The target is a CRP-like cAMP-binding protein from Flavobacteriales.

Target sequence: MYETLFKTFEQLIVLSNEERQIITEIFKPFDMKKGEYFSEMGKPNKRVGFLVEGLVYYYVLKGDHEAITDFTKEGEFVSEYHTFINQTKSTQCIKAIENCKFLIMDYSAIQRLYNEIKEGNKFGRMILEQRFGIVVNQLLSLYMHTPVERYLFFVKNYPDLVQRVPQYLIAAFIGVKPQSLSRIRKRIIHTD

Starting nanobody binder: DVQLVESGGGVVQPGGSLRLSCVASGYPIMFANMGWYRQAPGKEREKVAHINTLGVTTYADSAKGRFTISRDESKNTVYLQMNSLRPEDTAAYYCRALREADLVKYWGQGTLVTVSS

Predicted structure:
């Protein structure tokens, strides 16, 4: 259960045996069924999760429709970090696409990570720097790319999610109706 | 604007090999269907090979088994490896980009391949 988490830590920082033990104390197992919420808009945002198994998506409401902002898969952290760290209410929903297994931290646990792990602040900074790059690229894509190009970018960069994510969620992510995505997919598959 | 520059053409004996390159600028080839076409003197331009945005390749019957289209997105370049060349492969070879977003086609200026004994 913790092997992937330790691997993620040790790609960025060095851990002592004592620090590995601390990590097992501050990251707690948590299971979530498909369709359940990791975070709900307007409710307290109480946790950050490391996704061991499963898949989640992030969304806000735009009228009657979900506008998908992101996906998170195995080996990645799940969070609306700015509302979590500021202890404010969530501004978006995070929902399970599949049954999920997490290792979660509450606010006190992440403070232990930063204070008791020698390079814990370095780890946190490096993870947030990586996340910042992803968010900036997604924002820029909205200005730089057509919906067709956003779909092609999604397929190129997330090939393992093309079959796992329901098509209507992919359509919502690139900003088209499901019928439009179906037509785009058919055209791209034909090679003439 | 997409600009395409072909290179690698030349004179080769029957049975020989050539590798054509097409460097694209102004647009990422990951968003375009790329292809090679050829035109022999007095003949119409014909498809040789395509590689779509998903990496799926298709070939004209005359090219199957002898020619291979490939791409390198980091260099924004498409290749045509031509093996077992025949005199009937003599033609000007053109690179074509078809942008998926708007279906606009762009052509290079061509590179000449001559297969002669």
């Amino acid at each position: 259960m913790y092997e992937t988490l330790f691997k993620t830590f040790e790609q960025l920082i060095v851990l002592s045996n004592e620090e590995r033990q601390i990590i097992t104390e501050i990251f707690k197992p948590f299971d979530m069924k498909k369709g359940e919420y990791f975070s709900e808009m307007g409710k307290p945002n109480k946790r950050v999760g490391f996704l061991v198994e499963g898949l989640v998506y992030y969304y806000v409401l735009k009228g009657d429709h979900e506008a998908i902002t992101d996906f998170t898969k195995e080996g990645e952290f799940v969070s609306e970090y700015h509302t979590f760290i500021n202890q404010t209410k969530s501004t978006q929903c995070i929902k399970a696409i599949e049954n999920c297994k997490f290792l979660i931290m509450d606010y006190s646990a992440i403070q232990r990570l930063y204070n008791e792990i020698k390079e814990g602040n370095k780890f946190g900074r490096m993870i947030l720097e990586q996340r910042f790059g992803i968010v900036v690229n997604q924002l820029l894509s909205l200005y730089m790319h057509t919906p067709v190009e956003r779909y092609l970018f999604f397929v190129k960069n997330y090939p393992d999610l093309v079959q796992r994510v329901p098509q209507y969620l992919i359509a919502a992510f690139i900003g088209v109706k499901p019928q439009s995505l179906s037509r785009i997919r058919k055209r791209i598959i034909h090679t003439d | 604007d997409v600009q395409l520059v072909e290179s690698g053409g030349g004179v080769v004996q029957p049975g020989g090999s050539l590798r054509l390159s097409c460097v694209a600028s102004g647009y990422p080839i990951m968003f375009a269907n790329m292809g090679w076409y050829r035109q022999a003197p007095g003949k119409e331009r014909e498809k040789v090979a395509h590689i779509n945005t998903l990496g799926v390749t298709t070939y004209a019957d005359s090219a199957k088994g002898r020619f291979t289209i490939s791409r390198d997105e980091s260099k924004n370049t498409v290749y045509l490896q031509m093996n077992s060349l025949r005199p009937e492969d003599t033609a000007a070879y053109y690179c074509r980009a078809l942008r998926e977003a708007d279906l606009v086609k762009y052509w290079g200026q061509g590179t000449l391949v001559t297969v002669s004994s």

All structures and outcomes here come from computation, and none has been measured in an experiment.

## Variant 1: L54M

Problem: The binder's L54, in the CDR2 loop (numbering is sequential along each chain), rests against target I188. What is the verdict on L54M?

Solution: Detrimental, by prediction, so the starting design remains the running best. The variant has no reliable placement on the target, leaving its contacts unknown. Methionine is also hydrophobic, but longer and more flexible, which suggests that the shape of leucine matters here.

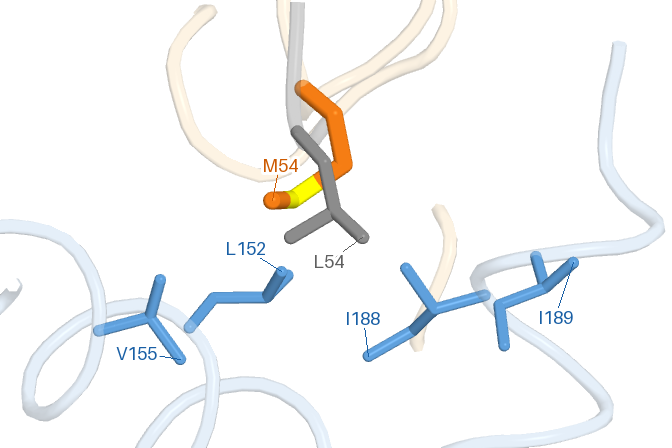
L54M beside target L152, V155, I188 and I189, with the old side chain in gray, the new one in orange and target residues in blue. Only one of the repeated predictions is pictured each time, with dashes for its possible hydrogen bonds; only those that persist from model to model count as bonds in the text.

## Variant 2: T53V+V104K

Problem: Binder T53, in CDR2, touches target L152, while V104, in CDR3, has no consistent contact. Following T53V+V104K, how does the binder compare with the running best?

Solution: It is predicted to bind better, and both replacements are carried forward. V53 still meets target L152, K104 finds no steady partner, and binder E100 gains a contact with target I188. Exchanging threonine's hydroxyl for a methyl plausibly suits the neighboring leucine without adding bulk, but neither replacement is tested alone, so the credit cannot be assigned.

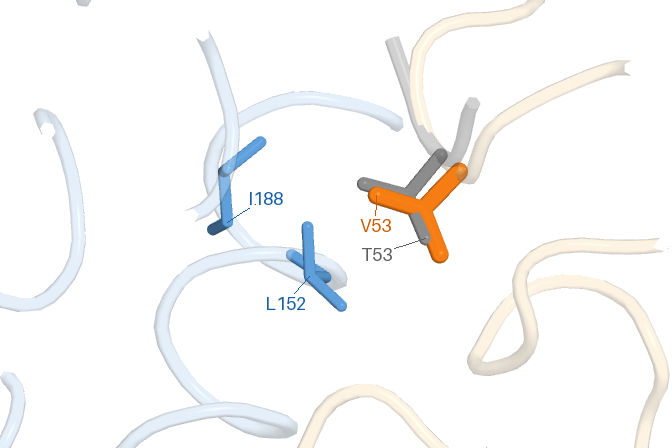
T53V with target L152 and I188.

## Variant 3: F31L

Problem: The ring of binder F31, in CDR1, lies against target H145, E149 and L152. Would F31L hurt how this binder sticks to the target?

Solution: Yes, it is predicted to hurt a great deal, and F31 stays. No trustworthy bound arrangement emerges. Leucine is smaller and lacks a flat aromatic face, so it probably cannot cover the same stretch of the target.

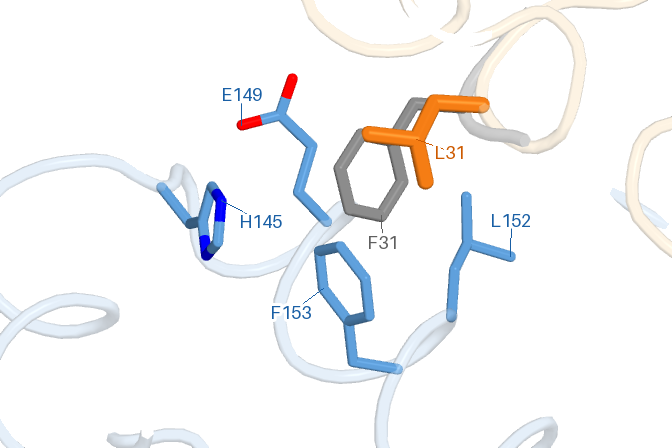
F31L with target H145, E149, L152 and F153.

## Variant 4: M30D

Problem: Binder M30, in CDR1, leans on target F153 and K156. Is binding impaired by M30D?

Solution: Yes, predicted binding is severely impaired, and M30 is retained. The variant cannot be placed with confidence. Although aspartate might seem a good partner for the target's lysine, it is short and costly to strip of water. Methionine likely does better by reaching the phenylalanine ring and the hydrocarbon part of the lysine.

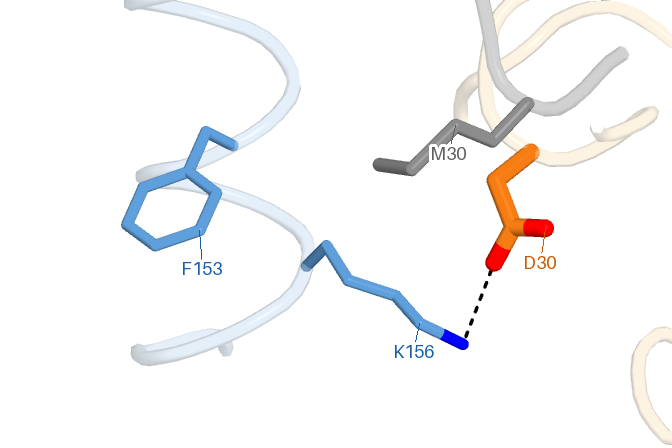
M30D with target F153 and K156.

## Variant 5: F31Y+N33E

Problem: In the binder's CDR1, F31 contacts target H145, E149 and L152, while N33 only grazes target T191 and D192. Does binding get worse or better with F31Y+N33E?

Solution: Much worse, according to the prediction, and neither replacement is kept. The modelled complex is too uncertain to show contacts. Tyrosine adds a hydroxyl that may not fit, and glutamate brings a negative charge toward the target's acidic D192. Either or both could be responsible.

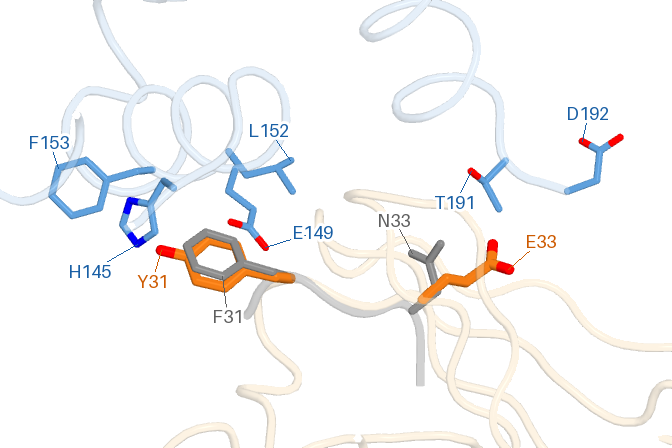
F31Y+N33E with target H145, E149, L152, F153, T191 and D192.

## Variant 6: V53R

Problem: Binder V53 sits against L152, on a target helix. Would V53R help or hurt the interaction?

Solution: It is expected to hurt badly, so V53 remains. No dependable binding position is found. A long, charged arginine is probably a poor match for a spot where a compact side chain meets a leucine.

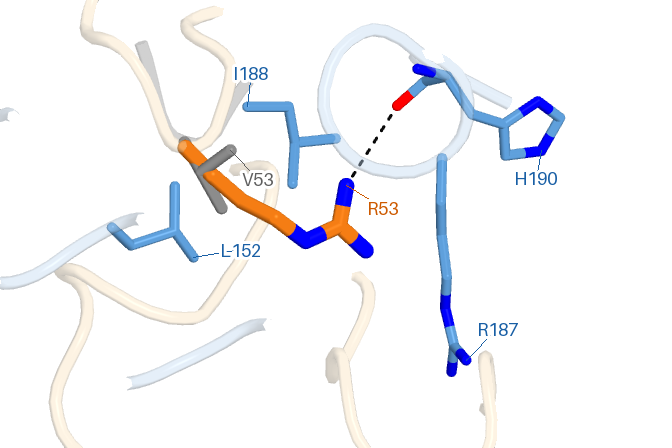
V53R with target L152, R187, I188 and H190.

## Variant 7: L54D+E100G

Problem: Binder L54 touches target I188. Binder E100, in CDR3, lies against target V148, L152 and I188, forms a salt bridge with target R187, and hydrogen bonds to that arginine through its own backbone. What is the verdict on L54D+E100G?

Solution: Strongly detrimental to predicted binding, and the pair is dropped. There is no convincing docked structure to inspect. Aspartate puts a charge beside a hydrophobic isoleucine, while glycine removes a side chain and may loosen CDR3. Both are plausible costs, but their shares cannot be separated.

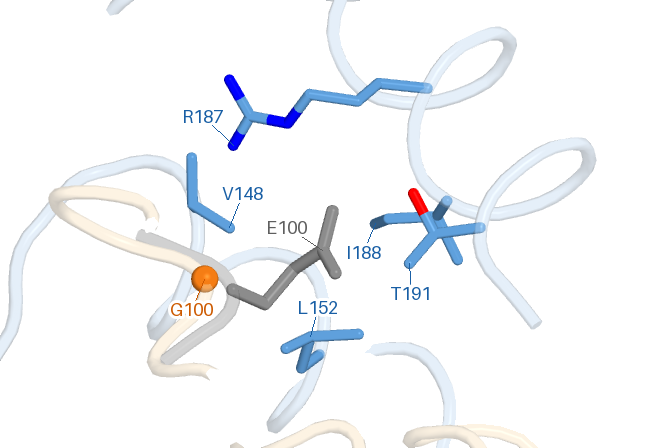
E100G with target V148, L152, R187, I188 and T191, the variant overlaid on the earlier design's pose.

## Variant 8: N33D+E100D

Problem: Binder N33 brushes target T191 and D192, and binder E100 pairs with target R187 while touching V148, L152 and I188. Following N33D+E100D, how does the binder compare with the running best?

Solution: It is predicted to bind far worse, and the running best stands. Where it would sit is unclear. D100 keeps the charge but is one carbon shorter, which may cost it reach, and D33 may repel target D192. The loss cannot be pinned on either alone.

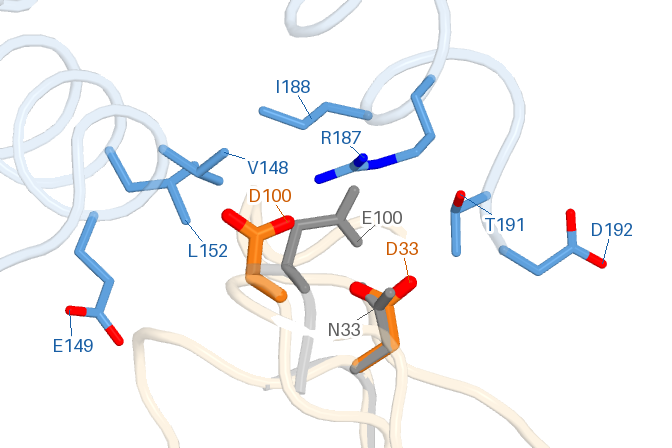
N33D+E100D with target V148, E149, L152, R187, I188, T191 and D192, the variant overlaid on the earlier design's pose.

## Variant 9: L54V

Problem: Binder L54 makes a nonpolar contact with target I188. Would L54V hurt how this binder sticks to the target?

Solution: Yes, it is predicted to hurt considerably, and L54 stays. The variant settles into no reliable orientation. Valine is shorter and branches nearer the backbone, so it may fall short of the isoleucine. Together with L54M, this suggests that being hydrophobic is not enough here.

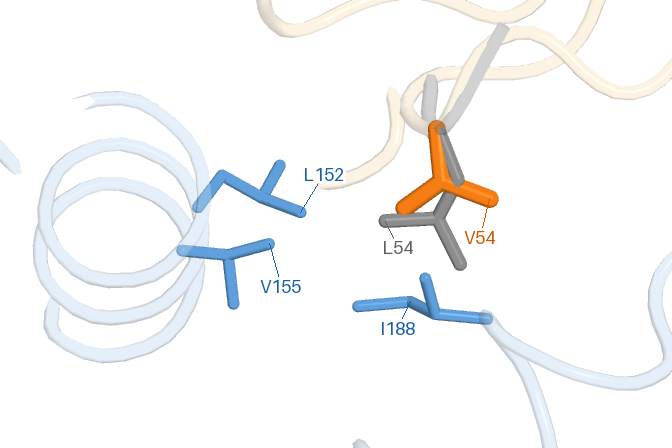
L54V with target L152, V155 and I188.

## Variant 10: I51Q

Problem: Binder I51, in CDR2, makes no lasting contact with the target. Is binding impaired by I51Q?

Solution: Not at all; predicted binding is enhanced, and I51Q joins the running best. Q51 has no consistent target partner either, and binder L103 loses its contact with target R187. The contacts do not explain the gain, though an indirect effect on the loop's shape is possible.

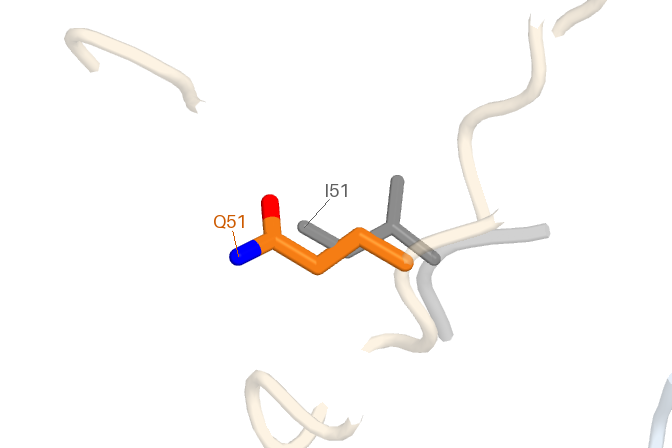
I51Q, with no target residue near enough to be drawn.

## Variant 11: E100M

Problem: Binder E100 now touches target V148, L152, I188 and T191. It also hydrogen bonds to T191 and keeps its salt bridge and backbone hydrogen bond with target R187. Can you tell whether binding gets worse or better with E100M?

Solution: Better, the prediction says, and this variant becomes the running best. M100 lies against target I188 and T191 and gives up the glutamate's other contacts. Binder N33 gains a hydrogen bond to the backbone of target T191 and a contact with D192, and binder L103 returns to target R187. The salt bridge thus appears dispensable. A long, uncharged side chain may suit the isoleucine while letting nearby binder residues settle against the target.

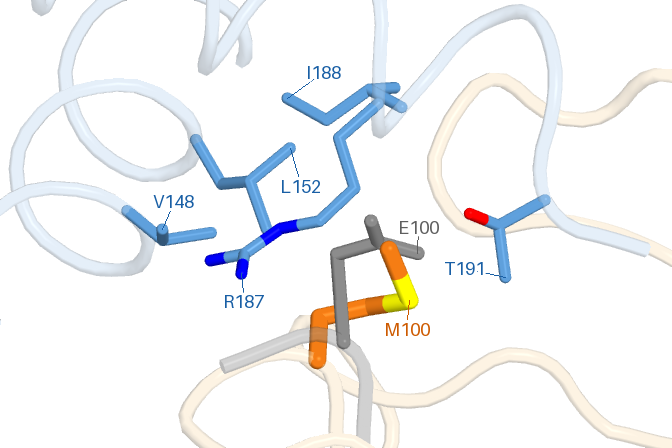
E100M with target V148, L152, R187, I188 and T191.

## Variant 12: N33M

Problem: Binder N33 now hydrogen bonds to the backbone of target T191 and touches D192, at the target's C-terminus. Would N33M help or hurt the interaction?

Solution: Hurt, as modelled, so N33 is kept. M33 touches target T191 without the hydrogen bond. Binder H50 trades its packing and hydrogen bond to the backbone of target D192 for a bond to the backbone of T191, and binder F31 loses target F153. Binder N52 gains a hydrogen bond to the backbone of target I189, and binder V53 reaches target I188, but these do not compensate. A small, neutral amide seems better suited to holding the target's tail.

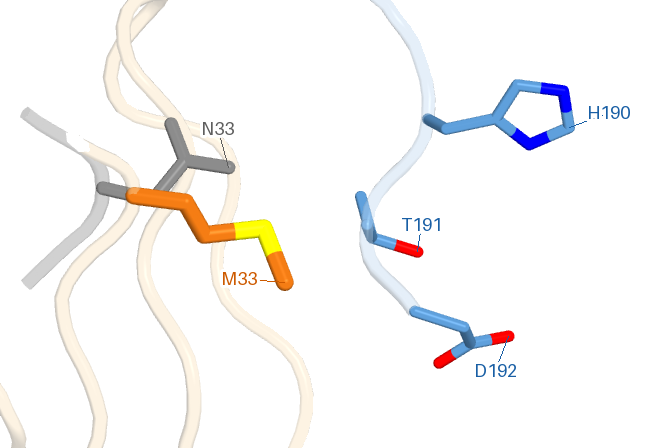
N33M with target H190, T191 and D192.

## Variant 13: L54R

Problem: In the running best, binder L54 still rests on target I188. What is the verdict on L54R?

Solution: Highly detrimental in the prediction, and it is not adopted. R54 touches target I188 and I189 and hydrogen bonds to their backbones. Binder R96 swaps a hydrogen bond to the backbone of target D192 for a salt bridge, binder L98 reaches the same aspartate, and the backbone of binder M100 bonds to target R187. However, target T191 loses both its hydrogen bond from binder N33 and its contact with M100. The new polar contacts probably fail to repay the loss of leucine's fit and the disturbance at the tail.

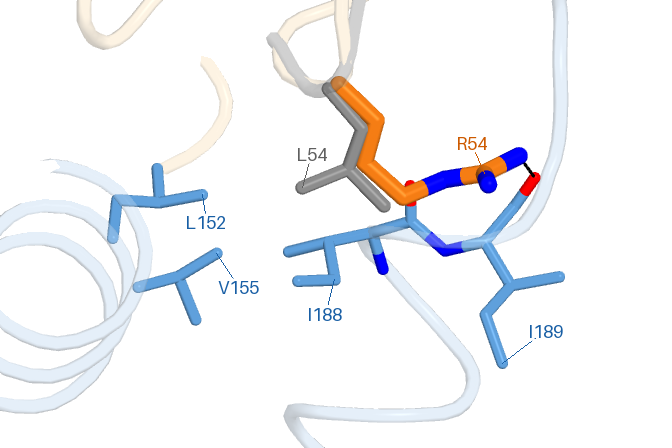
L54R with target L152, V155, I188 and I189.

## Variant 14: V53I

Problem: Binder V53 contacts target L152. Following V53I, which adds one carbon, how does the binder compare with the running best?

Solution: It is computed to bind much worse, and valine stays. I53 reaches both L152 and I188 on the target, and the backbone of binder M100 gains a hydrogen bond to target R187. Meanwhile CDR1 loses packing: Y27 against target E149, and both M30 and F31 against target F153. The extra bulk may lever CDR1 away from the helix, a size limit that would also fit V53R.

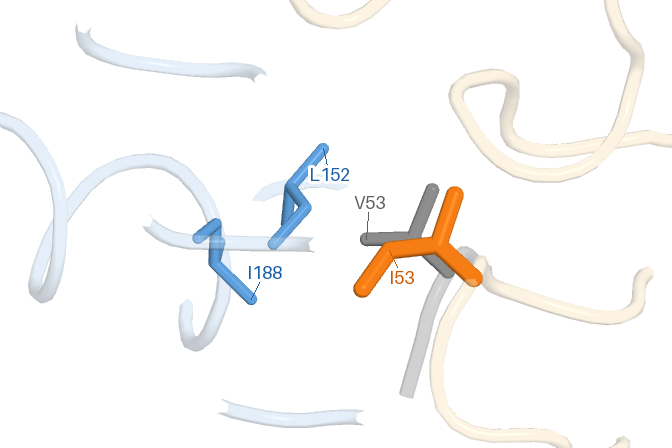
V53I with target L152 and I188.

## Variant 15: F31W

Problem: Binder F31 now nestles against target H145, E149, L152 and F153. Would F31W hurt how this binder sticks to the target?

Solution: Yes, a large loss is predicted, and F31 is retained. W31 keeps only target H145 and E149. The backbones of binder M30 and V53 gain hydrogen bonds to target K156, but binder Y27 loses its packing with target E149, binder M30 loses target F153, and binder H50 loses its bond to the backbone of target D192. The larger ring system likely shifts the binder out of register.

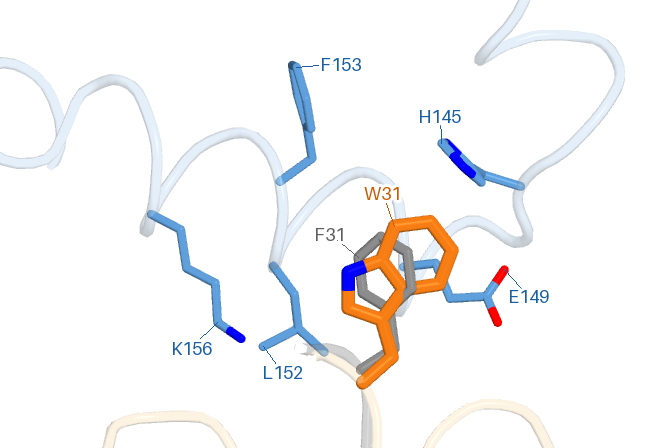
F31W with target H145, E149, L152, F153 and K156.

## What this target wants

The best design overall carries T53V+V104K+I51Q+E100M. It is predicted to bind far better than the starting design, and its modelled interface is moderately confident.

Final sequence: DVQLVESGGGVVQPGGSLRLSCVASGYPIMFANMGWYRQAPGKEREKVAHQNVLGVTTYADSAKGRFTISRDESKNTVYLQMNSLRPEDTAAYYCRALRMADLKKYWGQGTLVTVSS

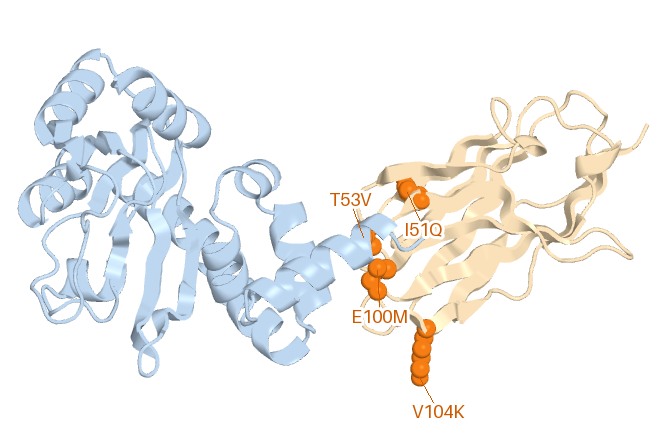
The whole final complex, with the target in pale blue, the binder in pale orange and the side chains that differ from the start as orange spheres.

The predictions favor closely fitted nonpolar side chains against the target's helices. Binder M30 lies on target F153 and K156, and the phenyl ring of binder F31 spans target H145, E149, L152 and F153. A compact valine at binder position 53 meets target L152, a leucine at 54 meets target I188, and a long, uncharged methionine at 100 covers target I188 and T191. Binder A101 adds contact with target T146 and E149, as binder L103 does with target R187.

Polar contacts surround this core. A neutral amide is favored at binder position 33, where it bonds to the backbone of target T191. Binder K47, H50 and R96 engage target D192, binder Y27 hydrogen bonds to target E149, and binder E73 pairs with target K156, although none of these is tested by replacement. Binder Q51 shows that a position without steady contact can still improve predicted binding.

The predictions argue against aspartate at binder position 30, arginine at 53 or 54, and methionine at 33. Acids at 33, tyrosine at 31, aspartate at 54 and short residues at 100 are also suspect, though they appear only in paired replacements. Above all, the predictions favor preserving size and shape at 31, 53 and 54, where even exchanging one hydrophobic side chain for another can be very costly.